# A nanobody against an HTH crp-type domain

The surface covered by this nanobody was largely helical, with a hydrophobic patch, charged side chains and exposed loop backbone. It belonged to an HTH crp-type domain-containing protein from Gammaproteobacteria.

Target sequence: MGNEIAKDQQIHTLLSSYTAEELTASFLLGLSSRYARLSLSPTRFLLPMTRGDIGEYLGLTVETVSRIFTPLQKIGLTSVTNRKIELLDIQNLREIISST

Starting nanobody: QVQLQESGGGLVQAGGSLRLSCAASGSTVSRYMTTWYRQAPGKQREWVATMLSAGFTAYASSVEGRFTLSRDNAKNTVYLQMNSLKPEDTAVYYCNLDRRRSDYWGQGTQVTVSS

Co-folded model of the target and the binder:
Amino acid sequence: MGNEIAKDQQIHTLLSSYTAEELTASFLLGLSSRYARLSLSPTRFLLPMTRGDIGEYLGLTVETVSRIFTPLQKIGLTSVTNRKIELLDIQNLREIISST
Amino acid sequence: QVQLQESGGGLVQAGGSLRLSCAASGSTVSRYMTTWYRQAPGKQREWVATMLSAGFTAYASSVEGRFTLSRDNAKNTVYLQMNSLKPEDTAVYYCNLDRRRSDYWGQGTQVTVSS
Repeated sequence: MGNEIAKDQQIHTLLSSYTAEELTASFLLGLSSRYARLSLSPTRFLLPMTRGDIGEYLGLTVETVSRIFTPLQKIGLTSVTNRKIELLDIQNLREIISST
Repeated sequence: QVQLQESGGGLVQAGGSLRLSCAASGSTVSRYMTTWYRQAPGKQREWVATMLSAGFTAYASSVEGRFTLSRDNAKNTVYLQMNSLKPEDTAVYYCNLDRRRSDYWGQGTQVTVSS
């Protein structure tokens, strides 16, 4: 419990300079990696939470999360139907994070 | 405190061009996701285009190929170049800068395209 709180605060501090799209891309890539470790699809999976829950987790409003998913889908990096997501271009998702 | 100044709207004939500007003060525009919306009378606000802070751009299908986003970091300004304008592009255009839980809006600039 104490280690998780300290780890969460450290992660929050390290991510405080990131943009909303960097936080969202990192979140999606993190889920992808977790699913791959469980021998599940790293590119096609259900989001375990709502857009509002994602916002609460990342420190973003639900409006900001939705505002990010629109361009990601339009440029072909993701496809989202309900809670089902497909990561269509993981390489370019990583580019969003590394361009800072 | 971040403030936005939109400009570049006006009256133009169909087929013409306009360049909208969204100039920011109080923070660096490149740290934000910049989105243009538009709203015609009696209609809901419509997403037009977004530039991610990393420079990726995306456009609504109704404007793709005609509108182009660009950013001038030295002037702390994002531009929306609008070419081949149509009467259906007539609307008030709004610039939104968004970073995390803080977003900022301009007051809007009117674009009127006559047939």

All structures and binding effects here are computed estimates that only experiments could confirm. Numbering runs sequentially along each chain, without an antibody scheme. Each variant was built on the baseline, the best design up to that point.

At the start, the binder's CDR2 loop lay against the target's T19, E21, P71, I75 and I96. Its CDR3 loop met the target's L15 to Y18, G59, L60, T64 and R67, while its framework reached R67, T70 and K74.

1. Note on S53->P and R100->L: predicted binding fell steeply. Binder S53 had hydrogen-bonded to the target's T19 and E21, and binder R100 to the backbone of L15, S16 and Y18. Proline lacks both a hydroxyl and a backbone NH, and leucine's side chain cannot hydrogen-bond. Either loss could have mattered, but no reliable complex emerged to inspect.

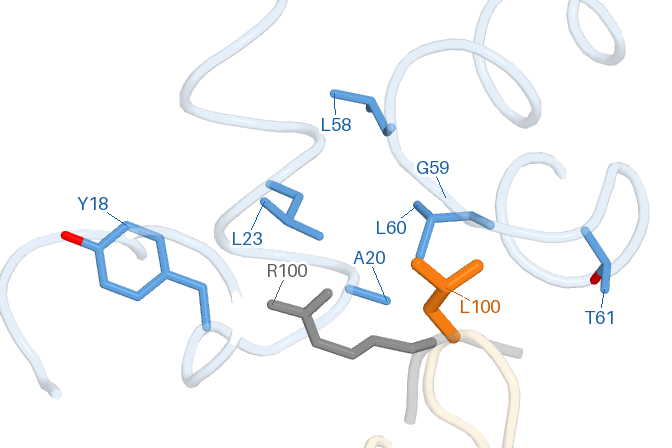
R100->L overlaid on the baseline pose near target Y18, L23 and L60, with the old side chain gray, the new one orange and target residues blue. The close-ups each come from a single predicted structure, whose polar contacts are dashed; the text goes by what most predictions agree on, which may be fewer bonds.

2. When T28->I, A54->S, F56->S and D103->N were introduced, binding was predicted to weaken. Binder T28 and A54 had made little or no contact, but F56 had rested on the target's I75, E95 and I96, and D103 had formed a salt bridge with R67. The placement became uncertain, plausibly because the ring and the charge were gone.

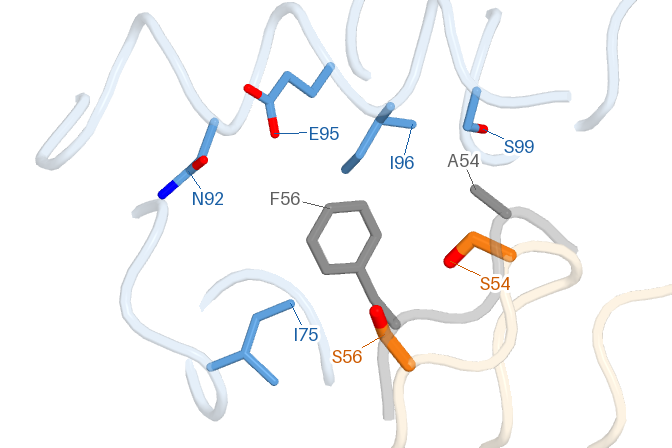
F56->S and A54->S beside target I75, E95, I96 and S99.

3. Due to L52->R, D98->E, R100->K and R101->L, the modelled interaction was badly undermined, with no dependable pose. Binder L52 had touched the target's E21 and P71, D98 had held T64 and R67, and both arginines had bonded to target backbone. Even edits that preserve charge alter reach and bonding geometry, though no single cause could be identified.

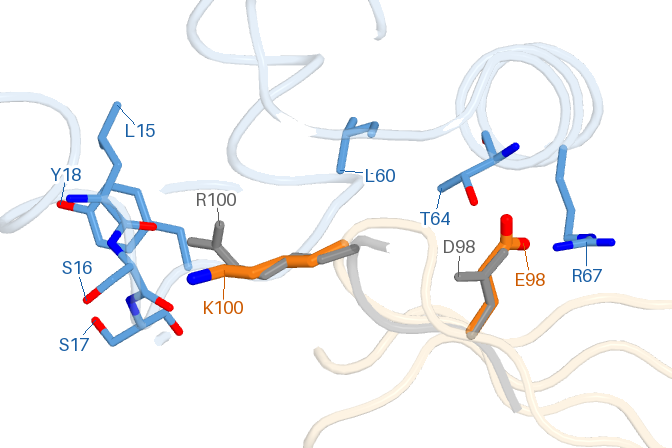
R100->K and D98->E overlaid on the baseline pose near target S16, Y18, T64 and R67.

4. Note on T35->D, L52->E, S53->N and R100->K: predicted binding dropped sharply. Binder T35 had only grazed the target's R67, while S53 and R100 had supplied hydrogen bonds. Glutamate at binder 52 would have faced the target's E21, so repulsion was one possible cause, but the pose was too uncertain to tell.

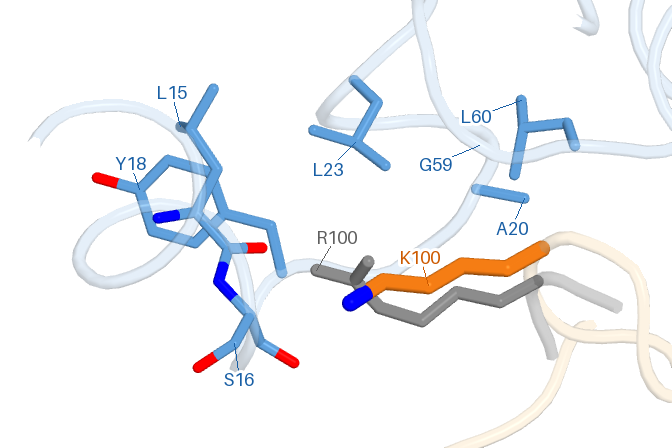
R100->K overlaid on the baseline pose near target L15, S16, Y18 and L60.

5. With A54->S, F56->I, D98->H and D103->N introduced, binding was expected to weaken greatly. The edits removed both binder aspartates that had paired with the target's R67, along with the ring beside I75 and I96. Losing that charge pairing may explain why no convincing complex formed, and the starting design remained the baseline.

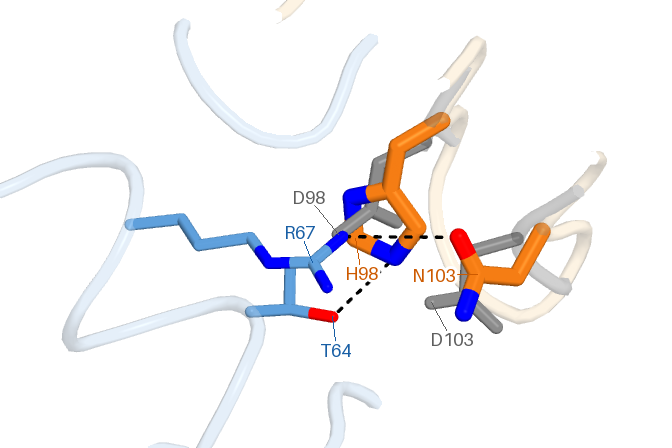
D98->H and D103->N beside target T64 and R67.

6. Due to L52->W, the predicted interaction was strongly reinforced. Leucine had touched the target's E21 and P71, whereas tryptophan kept E21 and reached I68, L72 and I96. Its broad ring probably filled a hydrophobic hollow that leucine had left partly empty. Binder W47 and F56 also settled on the target's P71, and Y59 gained a backbone hydrogen bond to K74, although binder S53 and S61 lost bonds to E21 and K74, respectively. This became the baseline.

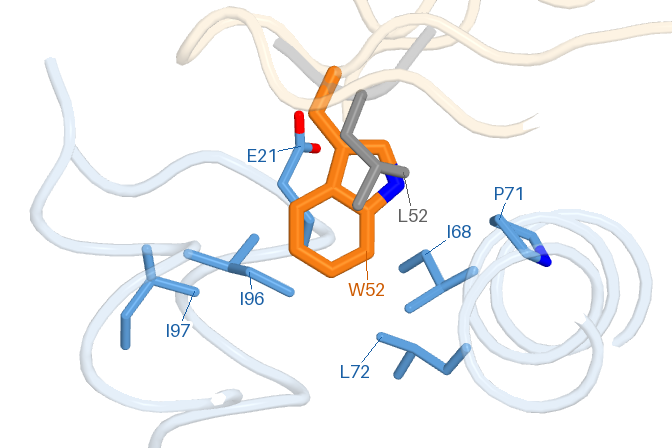
L52->W among target E21, I68, P71, L72 and I96.

7. Note on R31->T and S53->A: predicted binding went down substantially. Binder 31 lost a faint contact with the target's T19, while A53 kept the backbone hydrogen bond to E21. Elsewhere, binder Y59 lost its bond to the target's K74 and D98 gained packing against R67. These modest shifts did not explain so large a decline.

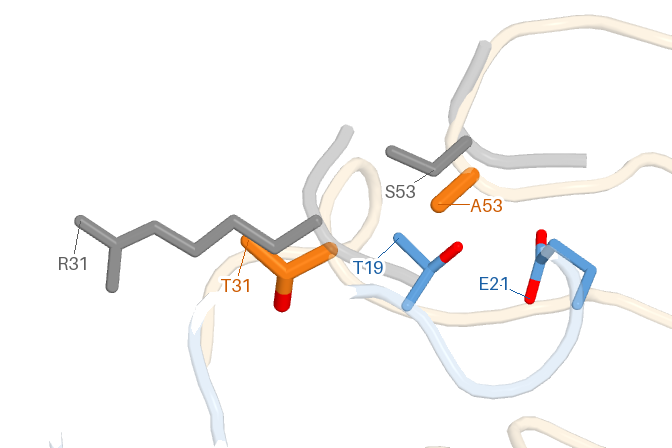
S53->A and R31->T near target T19 and E21.

8. When S53->T and R100->G were introduced, binding was predicted to improve. Binder T53 retained the backbone bond to the target's E21 and added packing on T19, as suits its extra methyl group. G100 gave up arginine's contacts around the target's L15 to L23, but kept the bond to T64 and gained a backbone-to-backbone bond with T61. Glycine may have let the loop sit closer. The edits could not be credited separately, and both were carried forward.

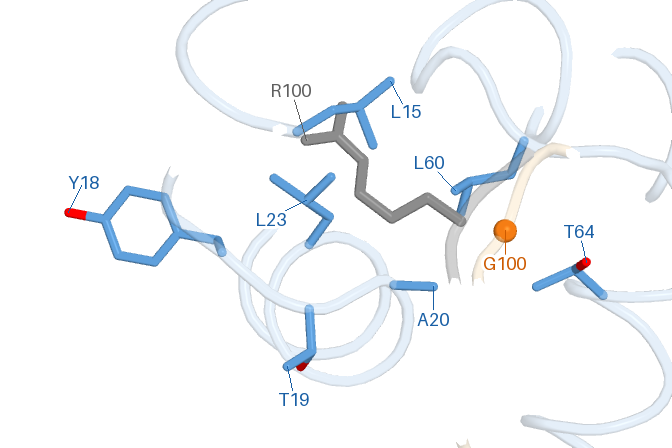
R100->G near target L15, A20, L60 and T64.

9. Due to T50->F, R99->Y, G100->L and D103->E, the computed interaction was severely undermined. Binder T50 had lain against the target's P71, R99 had brushed A20, G100 had bonded to T61 and T64, and D103 had paired with R67. Added bulk at these close contacts could have caused crowding, but there was no trustworthy pose to confirm it.

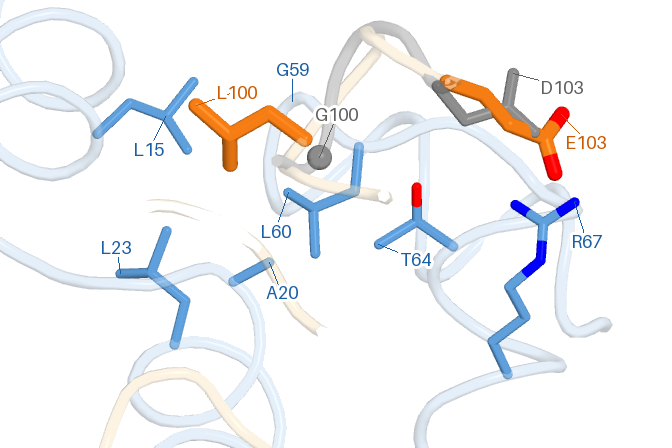
G100->L and D103->E overlaid on the baseline pose near target L60, T64 and R67.

10. Note on N96->S and R99->D: predicted binding fell markedly. Binder N96 had hydrogen-bonded to and packed against the target's R67, which the shorter serine hardly reached. Binder 99 lost only a marginal contact with the target's A20. The weaker hold on R67 was the likelier cause, though the charge reversal could also have contributed.

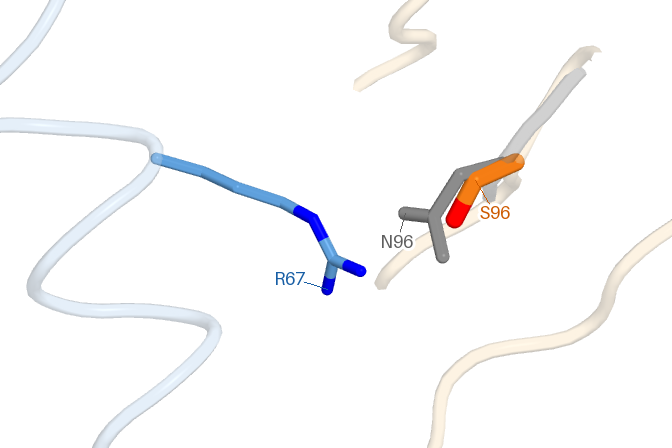
N96->S beside target R67.

11. With T28->S introduced, binding was expected to stay about the same. Neither side chain at this CDR1 position made steady contact with the target, so removing a methyl group probably mattered little. Binder W52 picked up contact with the target's P71, but the baseline was retained.

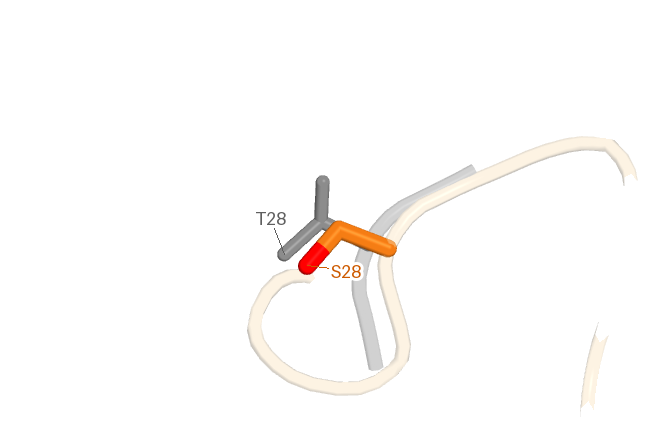
T28->S, with no target residue close enough to be drawn.

12. Due to F56->R and G100->N, the predicted interaction was heavily undermined. Binder R56 bonded to the target's E95 backbone and still touched I96, but left P71 and I75. N100 touched the target's L60 but lost the T61 bond, and binder W52 slipped off I68. The new contacts apparently could not replace the aromatic packing and close backbone pairing.

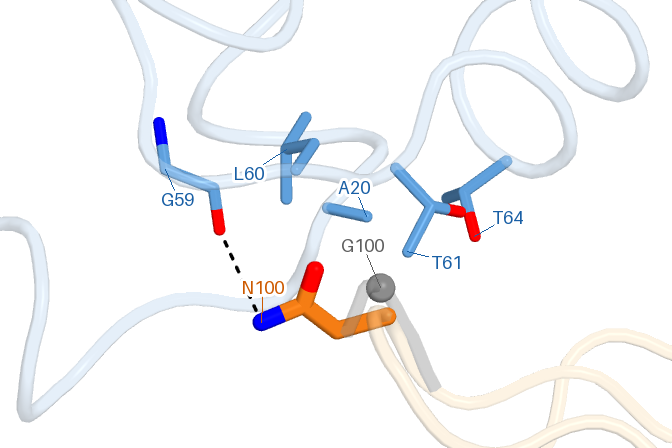
G100->N near target G59, L60, T61 and T64.

13. Note on A54->K, T57->I, R99->F and S102->T: predicted binding went up. Binder A54 had scarcely reached the target's I96 and S99, whereas the long, positive lysine formed a salt bridge with E22 and lay against T100. The other edited residues made no steady target contact. K54 thus offered the clearest explanation, although it was never tested alone. All four edits entered the baseline.

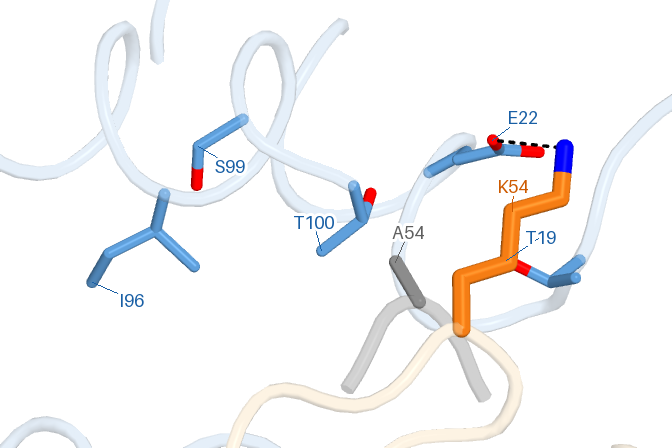
A54->K near target E22, I96, S99 and T100.

14. When T35->S and Y59->V were introduced, binding was predicted to weaken considerably. Binder 35 stayed at the fringe of the target's R67, but V59 lost the backbone bond to K74, and binder K54 left T100. Valine has the same backbone groups as tyrosine, so the effect may have come indirectly, through the positioning of the strand.

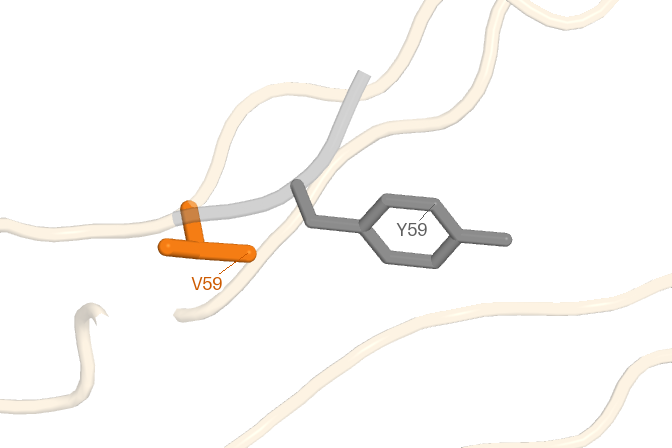
Y59->V, with no target residue near enough to be shown.

15. Due to D98->V, the modelled interaction was greatly undermined, and the binder had no credible placement. Its aspartate had hydrogen-bonded to the target's T64, formed a salt bridge with R67 and packed against both. Valine is similar in size but can make neither polar interaction, so this lone edit suggested that the site depended on the carboxylate.

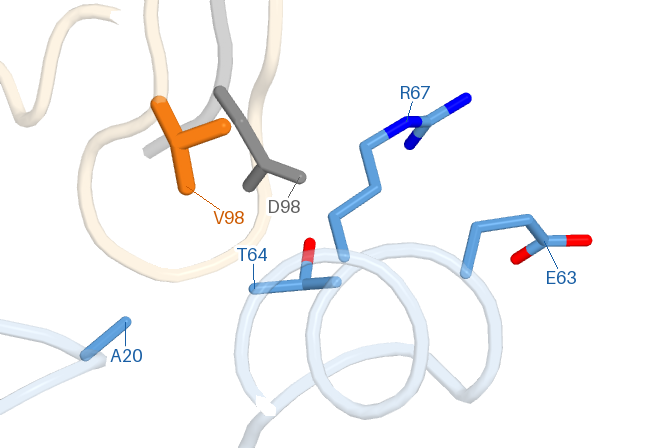
D98->V near target E63, T64 and R67.

16. Note on A58->T and Y59->N: predicted binding declined. Binder T58 added contact with the target's K74, and N59 preserved the backbone bond to it. However, binder W52 and F56 both lost the target's P71. The larger residue at 58 may have nudged those rings away, so an added contact could have carried a cost nearby.

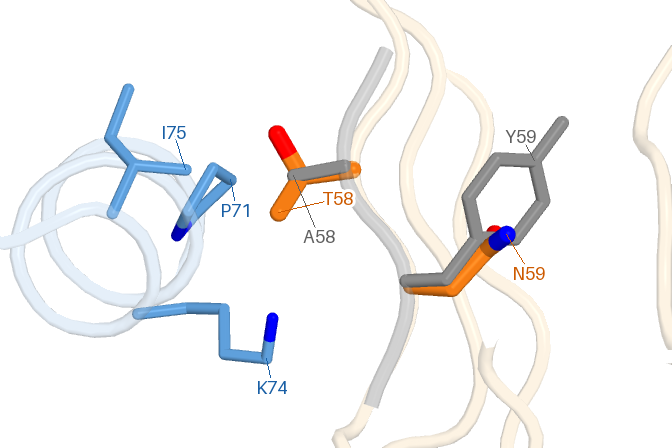
A58->T and Y59->N beside target P71, K74 and I75.

17. With G100->Y introduced, binding was expected to weaken sharply. Tyrosine bonded to the backbone of the target's L15 and Y18, touched L60 and kept the T64 bond, but the backbone pairing with T61 disappeared. This single edit suggested that a close-fitting loop was worth more here than a far-reaching side chain.

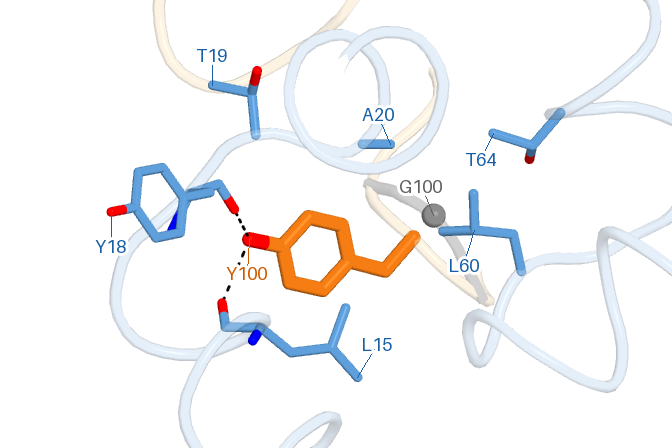
G100->Y near target L15, Y18, L60 and T64.

18. Due to W52->L, T53->S, D98->N and G100->R, the predicted interaction was seriously undermined. The pose shifted, and binder L52 retained only the target's E21, although S53 still bonded to it. Neutral N98 kept the target's T64 but lost the R67 salt bridge, while R100 traded the T61 bond for bonds to the S16 and Y18 backbone. These losses probably added up.

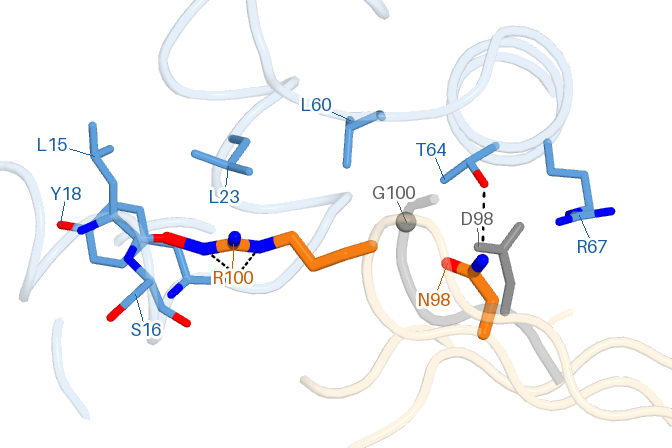
G100->R and D98->N near target S16, Y18, T64 and R67.

19. Note on W52->Q and R101->I: predicted binding fell a long way, leaving no reliable pose. Smaller, polar glutamine seemed a poor substitute for tryptophan against the target's I68, P71, L72 and I96. Isoleucine also lacked the group with which binder R101 had bonded to the target's G59 backbone. Either edit could have been responsible.

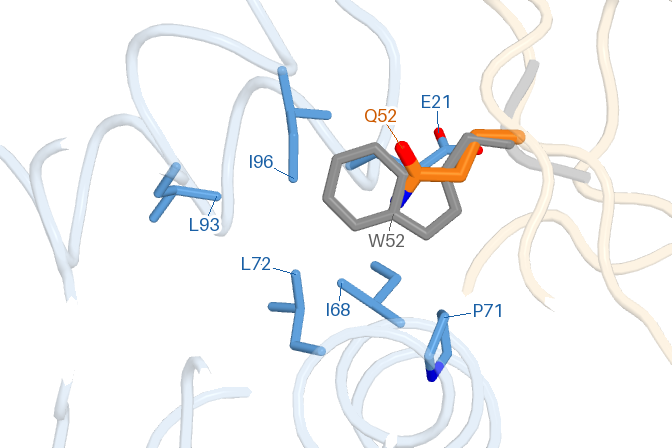
W52->Q overlaid on the baseline pose among target I68, P71, L72 and I96.

The best design overall was variant 13, carrying L52->W, S53->T, A54->K, T57->I, R99->F, R100->G and S102->T. Its interface was modelled with confidence, and it was predicted to bind far better than the start.

Final nanobody: QVQLQESGGGLVQAGGSLRLSCAASGSTVSRYMTTWYRQAPGKQREWVATMWTKGFIAYASSVEGRFTLSRDNAKNTVYLQMNSLKPEDTAVYYCNLDFGRTDYWGQGTQVTVSS

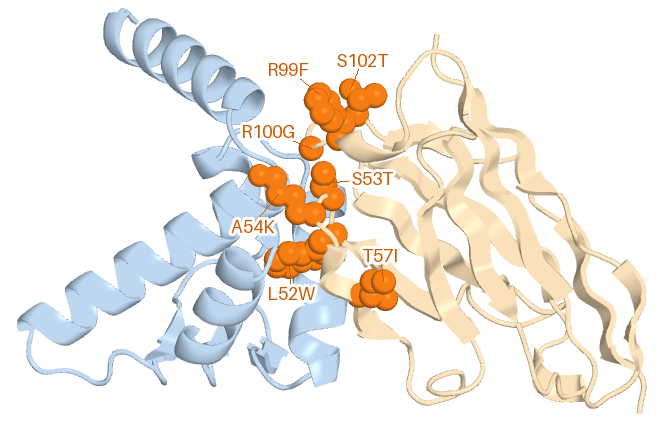
The whole final complex, with the target pale blue, the binder pale orange and side chains that differ from the start as orange spheres.

The predictions favored a large aromatic at binder 52, with tryptophan covering the target's I68, P71, L72 and I96, and F56 alongside on P71 and I75. They also favored a polar cluster around the target's R67, comprising binder D98, D103, N96 and Y37, with the firmest evidence for D98. Glycine at binder 100 suited the backbone approach to the target's T61, next to R101 on G59. With less certainty, the models favored threonine at binder 53 beside the target's T19 and E21, lysine at 54 facing E22, and keeping A58 and Y59 near P71 and K74. They argued against shrinking the aromatics or making them polar, neutralizing the aspartates, and replacing G100 with a bulky residue.